Nanobody design against Campylobacterales thioredoxin

The target was thioredoxin from Campylobacterales, possibly a single domain of the protein.

Target sequence: MQKINVVCATCLKINKIPKKDSYKKALCGECKNSLLEKNILDVNEYNLDHILMNSDIPVIIDFWAPWCGPCKSFSPIFEETSKSFVLKALFIKINTQEEQNIAQKYGIQSIPTLVIFKNAEEIKRVSGLIDPTKLSILVQDHL

Starting nanobody, numbered sequentially rather than by an antibody scheme: DVQLQASGGGSVQAGGSLRLSCVASQNIFERAISGWYRQVPGSQRERVALILGDQTNYAGSVEGRFTISRDNAKNSIYLQMNNLKPEDSAVYYCRALLGVSYWGQGTQVTVSS

In silico complex, binder last:
């Protein structure tokens, strides 16, 4: 039986779970919250590398800022899409106004920018507003 | 400009051991997500082992058999591979991620049954 590491969206604890097409129940071994209830979190320079290193599922990153109008339009799309990929892909948001070092390190030159990591590798980068259908297809294609 | 050089591959019978080494031209492994990936012709490259600070992460297929380590004084990371199996045969690549990825040349590991 294949097992995979997933990072708890609530407490960041690494959880080793069986790889399945769907999950009826999965609890974090540390905080005891359901791994099925939350699939999006805000990330900073102190926890990004931990997530990228330890996630066996793709990590979908929304780079945004509070002053960015198109980012506000994208945020609900990103959040709603995250619910369709619980334990299939982890969705994280990085506020580039607060995390200027991350933005510089990853060469973020415009926002919103979506970046997909898999196995600690950047495998896709898309700049600009993405509609819900295109976002869902993009994530599905990189599972 | 960071250069990585991998070595230590070779041929071994099943159950044997090999130790891979990767030397960087400058001190990068202390700050980077570093590790080893492997690739069989016709397949996508897969993660084998990663190290960052004191944390390590292993693919399930190698856990308990492979050990990654880092020696910052030698600008090096290592992969100790024990109880090797034919399915471990691949080209092994070392890599460091510090915003961008730096990849070493591959080193071939061949495990015969």
């Amino acid at each position: 039986m294949q097992k995979i590491n997933v990072v708890c969206a609530t407490c960041l604890k690494i959880n080793k779970i069986p790889k399945k097409d769907s999950y009826k129940k999965a609890l974090c071994g540390e905080c005891k919250n359901s791994l099925l209830e939350k699939n999006i979190l805000d990330v900073n320079e102190y926890n990004l590398d931990h997530i990228l290193m330890n996630s066996d599922i793709p990590v979908i990153i929304d780079f945004w800022a509070p002053w960015c109008g198109p980012c506000k339009s994208f945020s609900p799309i990103f959040e709603e899409t995250s619910k369709s990929f619980v334990l299939k892909a982890l969705f994280i948001k990085i506020n580039t106004q607060e995390e200027q070092n991350i933005a510089q390190k990853y060469g973020i030159q415009s926002i919103p920018t979506l970046v997909i990591f898999k196995n600690a590798e950047e495998i896709k980068r898309v700049s600009g507003l993405i509609d819900p259908t295109k976002l869902s297809i993009l994530v599905q294609d990189h599972l | 400009d960071v250069q990585l050089q991998a070595s230590g591959g070779g041929s071994v019978q099943a159950g044997g051991s090999l130790r891979l080494s990767c030397v960087a031209s400058q001190n990068i492994f202390e700050r980077a997500i570093s590790g080893w990936y492997r690739q069989v012709p016709g397949s996508q490259r897969e993660r084998v082992a990663l190290i960052l600070g004191d944390q390590t992460n292993y693919a399930g297929s190698v856990e308990g058999r492979f050990t990654i380590s880092r020696d910052n004084a030698k600008n090096s990371i290592y992969l100790q591979m024990n109880n090797l199996k034919p399915e471990d045969s691949a080209v092994y690549y070392c890599r460091a991620l510090l915003g961008v990825s730096y990849w070493g040349q591959g080193t071939q590991v061949t495990v015969s049954s």

All structures and binding outcomes here were computed, and none was checked by experiment.

Trial 1 changed the nanobody's Leu52 to Met in CDR2 and Leu98 to Pro in CDR3, and the variant was predicted to bind worse than the starting design. Met52 lay against the target's Asp49 and Met53 as leucine had, and Pro98 only grazed target Lys105, again like its predecessor. The contacts did not explain the decline, and the starting design remained the baseline.

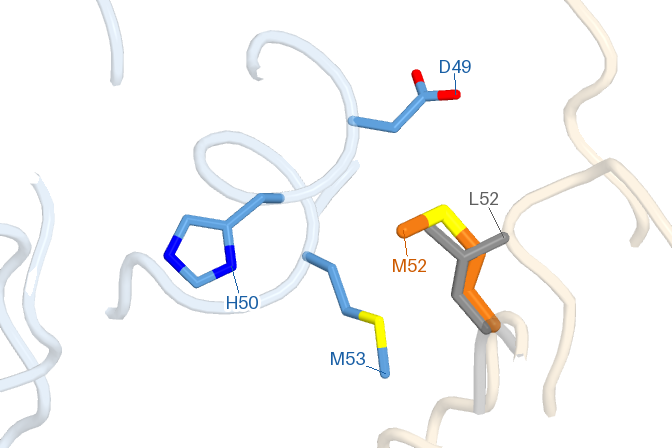
Leu52 to Met beside target Asp49, His50 and Met53, with the old side chain gray, the new one orange and target residues blue. The close-ups each come from a single predicted structure, whose polar contacts are dashed; the description keeps to bonds found in a majority of the models.

Trial 2 made two CDR3 substitutions, Arg95 to Ile and Leu97 to Ile, and the modelled interaction got weaker. Arg95 had donated a hydrogen bond to the backbone of target Ala120 and rested against Glu121, whereas Ile95 held no lasting contact. Ile97 and the nanobody's Ile33 settled against Ala120, but framework Arg47 left target Asn119. The lost hydrogen bond may have mattered, and neither substitution was kept.

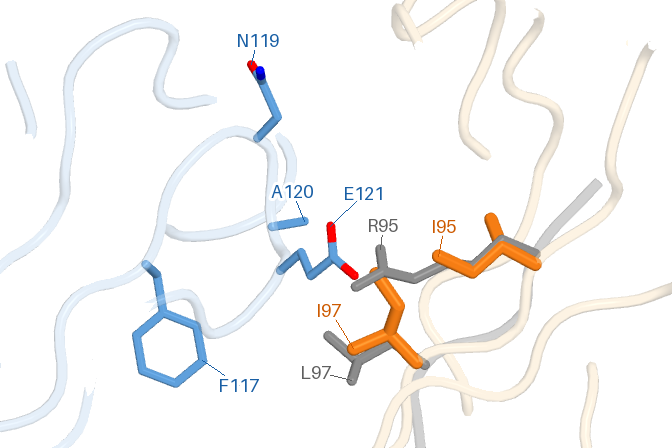
Arg95 to Ile and Leu97 to Ile, with target Phe117, Asn119, Ala120 and Glu121.

In trial 3, Arg95 to Phe with Leu98 to Asn was predicted to bind better. Phe95 also gave up the hydrogen bond, but its ring lay against target Ala120, and Asn98 made firmer contact with Lys105. Elsewhere, the nanobody's Ile33 reached target Leu52, Leu97 met Phe117, and Asn57 bonded to the Met53 backbone, while a salt bridge from framework Glu63 to target Lys16 disappeared. The added packing may have outweighed the losses. Both substitutions entered the baseline, their separate effects unknown.

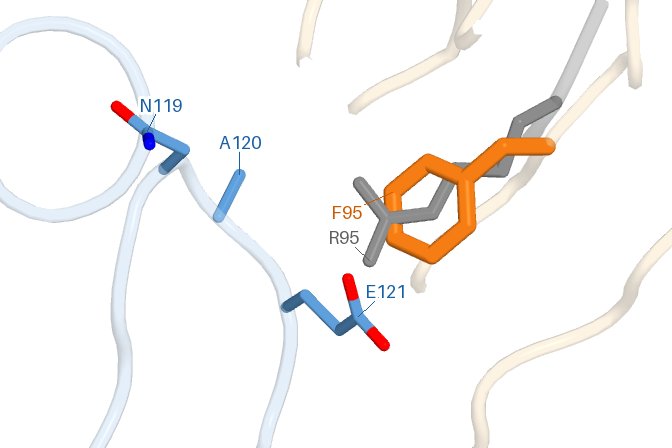
Arg95 to Phe, with target Asn119, Ala120 and Glu121.

Trial 4 paired Ile33 to Phe in CDR1 with Ser101 to Val in CDR3, and predicted binding was much worse. The variant had no reliable placement on the target. Ile33 had nestled against Asp49, Leu52 and Met53 on a target helix, where an aromatic ring may have been too bulky. Ser101 had only brushed target Glu122, although its replacement could have contributed. The baseline stood.

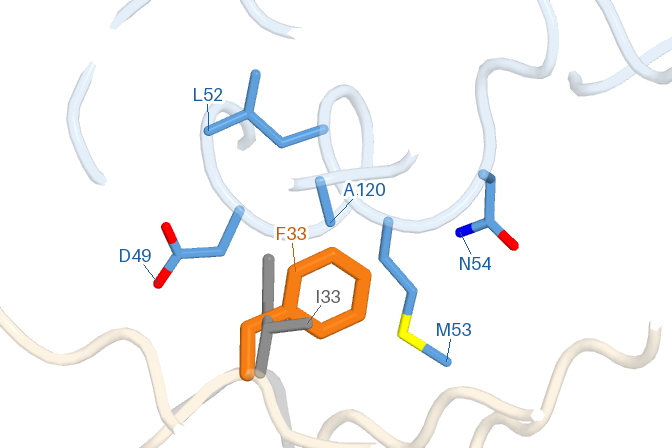
Ile33 to Phe, overlaid on the baseline pose, with target Asp49, Leu52, Met53, Asn54 and Ala120.

Trial 5, Leu50 to Thr in CDR2 and Leu97 to Tyr in CDR3, was predicted to be very harmful and was set aside. No dependable complex emerged. The two leucines had covered the target's Met53 and Phe117, respectively. Threonine is shorter and more polar, and tyrosine is bulkier, so either could have spoiled a hydrophobic fit.

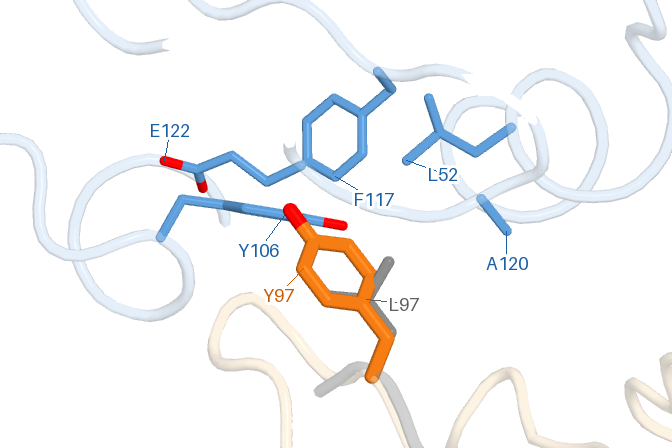
Leu97 to Tyr, overlaid on the baseline pose, with target Leu52, Tyr106, Phe117, Ala120 and Glu122.

With Asn57 to Leu in CDR2 and Asn98 to Gln in trial 6, the modelled interaction became far weaker. The binding geometry was left uncertain. Leucine's side chain could not reproduce Asn57's hydrogen bond to the target's Met53 backbone, and the longer glutamine may have sat less well against Lys105. Both asparagines stayed.

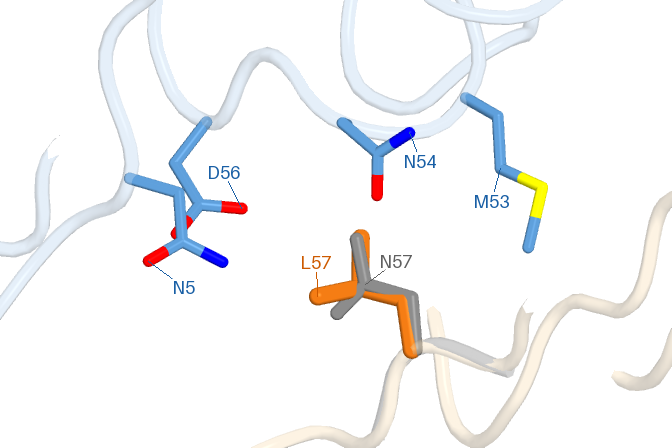
Asn57 to Leu, overlaid on the baseline pose, with target Asn5, Met53, Asn54 and Asp56.

Trial 7 introduced Thr56 to Asn in CDR2 and Ser101 to Asp, giving a variant predicted to bind far worse. It could not be positioned convincingly and was dropped. The original residues had only skimmed the target's Met53 and Glu122, so lost contacts offered little explanation. An aspartate near Glu122 might have been repelled, but neither Asp101 nor the earlier Val101 was tested alone.

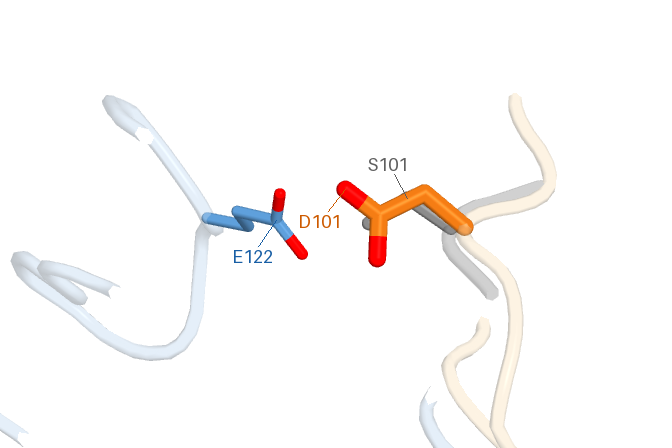
Ser101 to Asp, overlaid on the baseline pose, near target Glu122.

Trial 8 tested Phe95 to Ile by itself, and it was predicted to be harmful. As in trial 2, Ile95 made no persistent contact, and the nanobody's Ile33 and Leu97 shifted onto target Ala120. Their respective contacts with target Leu52 and Phe117 vanished, as did that of Asn98 with Lys105. A short, branched side chain apparently could not span a gap that arginine and phenylalanine both could. Phe95 was retained.

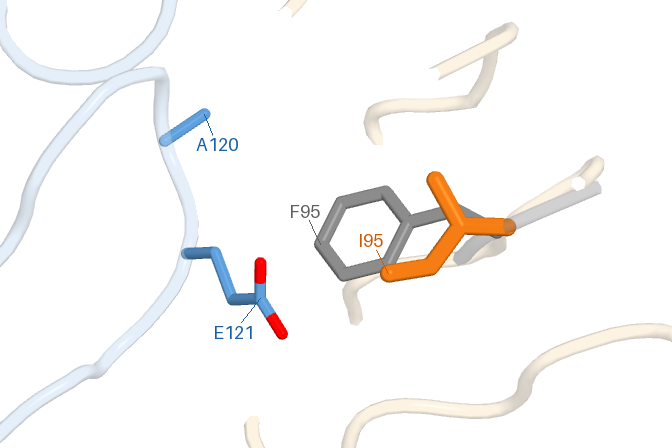
Phe95 to Ile, with target Ala120 and Glu121.

In trial 9, Gly99 to Trp in CDR3 made the modelled interaction much weaker. No credible binding arrangement was found. Gly99 had sat at the fringe of the target's Lys105, Tyr106 and Glu122. There may have been no room for an indole ring, or the loop may have needed glycine's backbone freedom. The baseline kept its glycine.

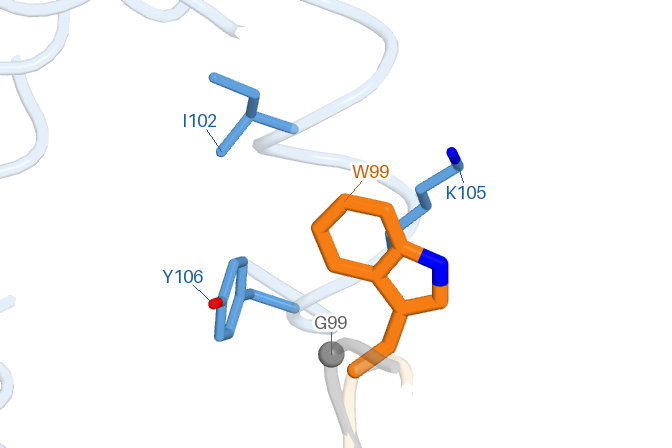
Gly99 to Trp, with target Ile102, Lys105 and Tyr106.

Trial 10 changed the nanobody's Leu52 to Ser, which was predicted to be helpful. Leucine had simply leaned on target Asp49 and Met53, while serine hydrogen-bonded to Asp49 and still touched Met53. The nanobody's Gln55 also closed on His50, Asn57 bonded to Asn54, and the backbone of Arg31 bonded to Lys105. A small hydroxyl side chain probably suited the acidic Asp49 better than leucine or methionine, and may have let CDR2 settle closer. Ser52 joined the baseline.

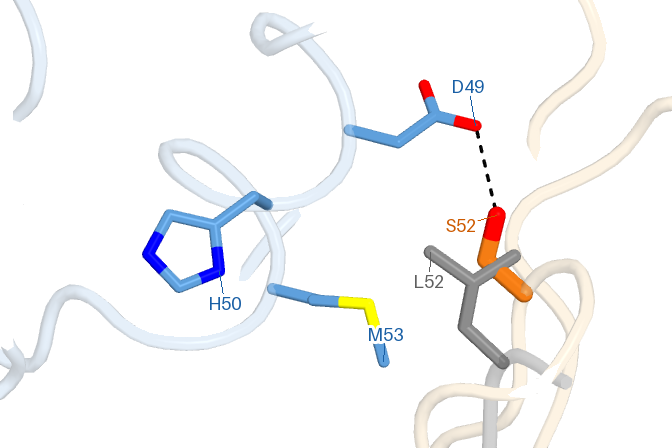
Leu52 to Ser, with target Asp49, His50 and Met53.

Trial 11 combined Asn57 to Gln with Phe95 to Gln and was predicted to bind much worse. The model gave no trustworthy complex. Asn57 had been bonding to target Asn54, and an extra methylene may have carried the amide out of position. The other substitution removed the ring that by then rested on target Ala120 and Glu121. Either could have been responsible, and both were discarded.

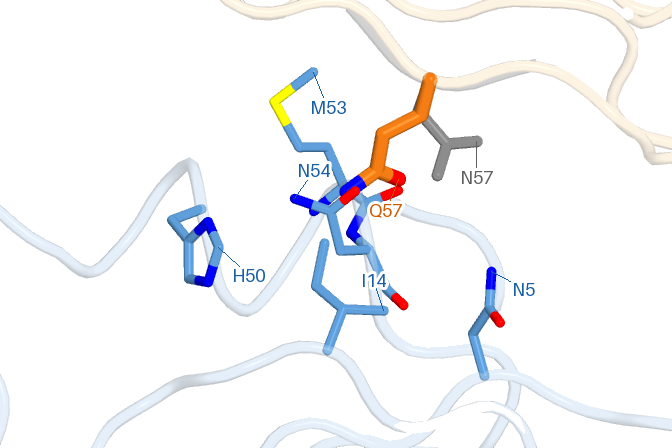
Asn57 to Gln, overlaid on the baseline pose, with target Asn5, Ile14, His50, Met53 and Asn54.

The modelled interaction weakened sharply in trial 12, which made Gln55 to Trp in CDR2 and Asn98 to Ser. Where the nanobody would sit became unclear. Gln55 had hydrogen-bonded to target His50 while lying against His50 and Met53, and Asn98 had by this stage formed a hydrogen bond with Lys105. Tryptophan may have been too large for the first site, or serine too short for the second. The baseline was unchanged.

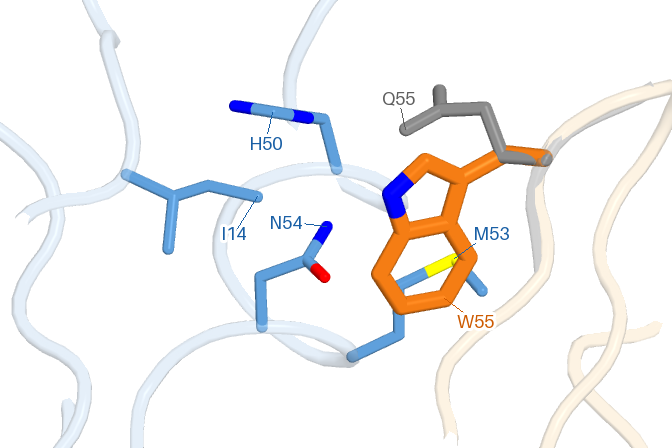
Gln55 to Trp, overlaid on the baseline pose, with target Ile14, His50, Met53 and Asn54.

Trial 13 brought together Ile33 to Gln and Leu50 to Pro, a pair predicted to be severely harmful. It yielded no well-defined complex and was not carried forward. Both original side chains had helped enclose target Met53. Glutamine put a polar group into that hydrophobic contact, and proline may have both shortened the reach of position 50 and distorted its backbone.

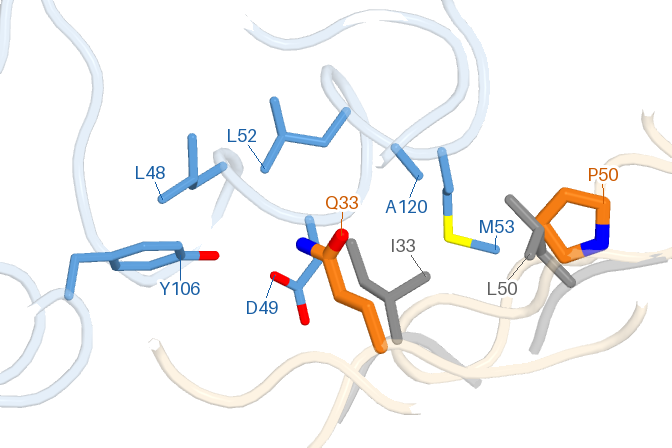
Ile33 to Gln and Leu50 to Pro, overlaid on the baseline pose, with target Leu48, Asp49, Leu52, Met53, Tyr106 and Ala120.

In trial 14, Gln55 to Glu and Phe95 to Arg made the modelled interaction stronger. Glu55 preserved glutamine's contacts with target His50 and Met53 and added a hydrogen bond to Asn54, plausibly because a carboxylate can accept bonds from both polar neighbours. The restored Arg95 bonded to the Ala120 backbone again, though the ring's packing and the contact of Leu97 with target Phe117 were lost. Both substitutions were adopted, and the gain could not be assigned to just one.

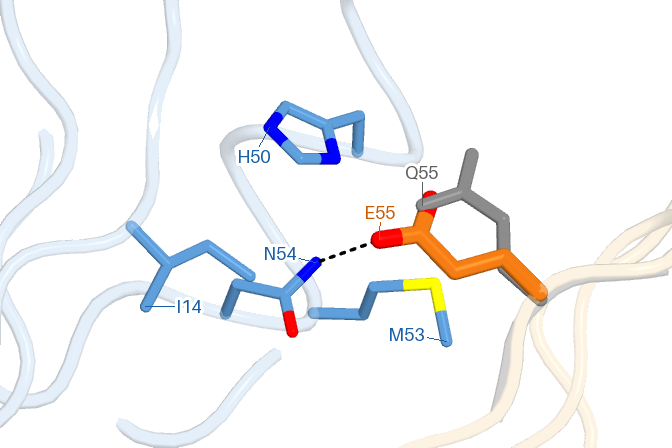
Gln55 to Glu, with target Ile14, His50, Met53 and Asn54.

Trial 15 took Leu50 to Thr along with Arg95 to Ser, and the result was predicted to bind far worse. No reliable binding mode remained. Threonine offered less hydrophobic surface to target Met53, and serine was probably too short to reach the Ala120 backbone. Every replacement of Leu50 had accompanied a large predicted loss, though always with a second substitution. The baseline held.

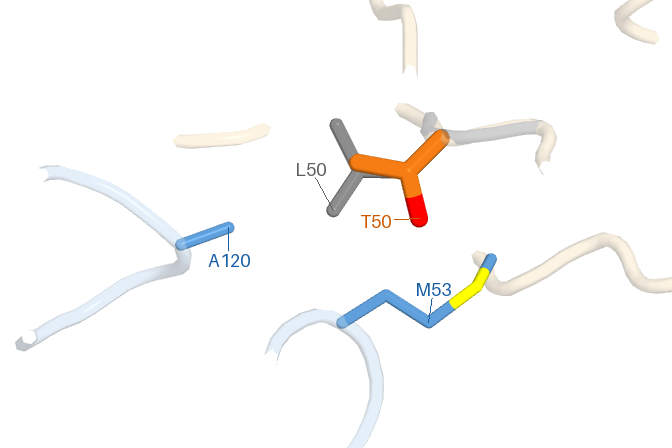
Leu50 to Thr, overlaid on the baseline pose, with target Met53 and Ala120.

Trial 16, Ile33 to Leu with Val100 to Arg in CDR3, was predicted to bind better. Ile33 had most recently touched the target's Asp49 and Leu52, whereas Leu33 lay on Asp49 and Met53, and the nanobody's Ser52 drew closer to Asp49. Arg100, like valine, made only glancing contact with target Lys105. The contacts pointed to a better fit at position 33, but a contribution from Arg100 could not be excluded. Both went into the baseline.

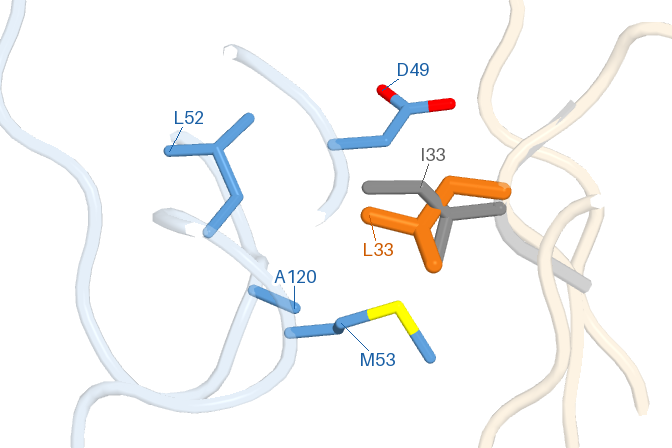
Ile33 to Leu, with target Asp49, Leu52, Met53 and Ala120.

Trial 17 made Ile51 to Leu and Glu55 to Leu, both in CDR2, and the modelled interaction got weaker. Position 51 remained peripheral to target Met53. Leu55 still lay against His50 and Met53 but lost the hydrogen bonds to His50 and Asn54, suggesting that packing alone was insufficient there. Neither substitution was kept.

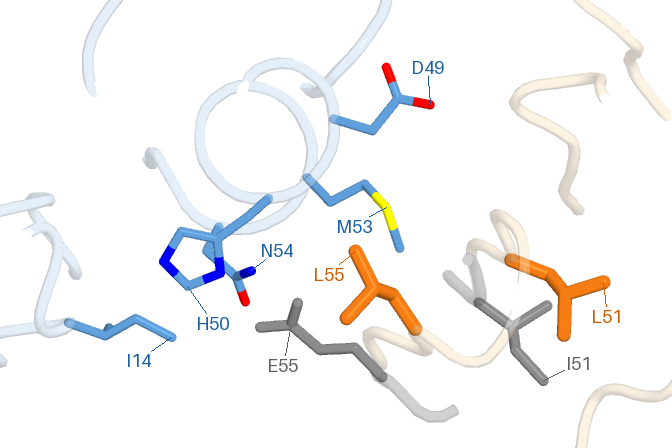
Glu55 to Leu and Ile51 to Leu, with target Ile14, Asp49, His50, Met53 and Asn54.

The best design overall came from trial 16. It was predicted to bind far better than the starting nanobody, with a confidently modelled interface. It carried Ile33 to Leu, Leu52 to Ser, Gln55 to Glu, Leu98 to Asn and Val100 to Arg, with position 95 back at its original arginine.

Final sequence: DVQLQASGGGSVQAGGSLRLSCVASQNIFERALSGWYRQVPGSQRERVALISGDETNYAGSVEGRFTISRDNAKNSIYLQMNNLKPEDSAVYYCRALNGRSYWGQGTQVTVSS

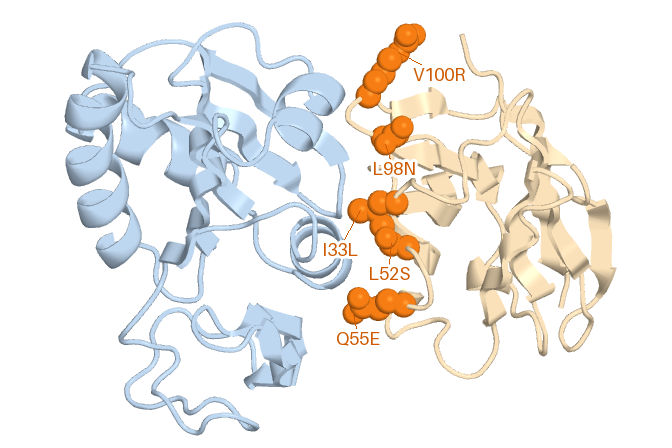
The final complex, with the target pale blue, the nanobody pale orange and side chains that differ from the start shown as orange spheres.

The predictions favored a binder that surrounded the target's Met53 with medium-sized aliphatic side chains and hydrogen-bonded to its polar neighbours. The nanobody's Leu33 and Leu50 supplied the hydrophobic part. Around them, a small Ser52 bonded to Asp49, Glu55 to His50 and Asn54, and Asn57 to Asn54 and the Met53 backbone. Of these choices, Ser52 had the clearest support because it was tested alone.

In CDR3, the predictions favored a long or aromatic side chain at position 95 to reach target Ala120, leucine at 97 against Phe117, asparagine at 98 to bond with Lys105, and glycine at 99. Framework residues, never varied, completed the final interface: Tyr37 bonded to the target's Asn119 backbone, Arg45 and Arg47 formed salt bridges with Glu121 and Asp56, respectively, and Trp103 rested on Glu121.

The predictions argued most directly against isoleucine at nanobody position 95 and tryptophan at 99. On the weaker evidence of paired substitutions, they also disfavored aromatic bulk at 33, 55 or 97, polar residues at 33 or 50, proline at 50, a nonpolar residue at 55, glutamine or serine at 95, and replacing Asn57, Asn98 or Ser101.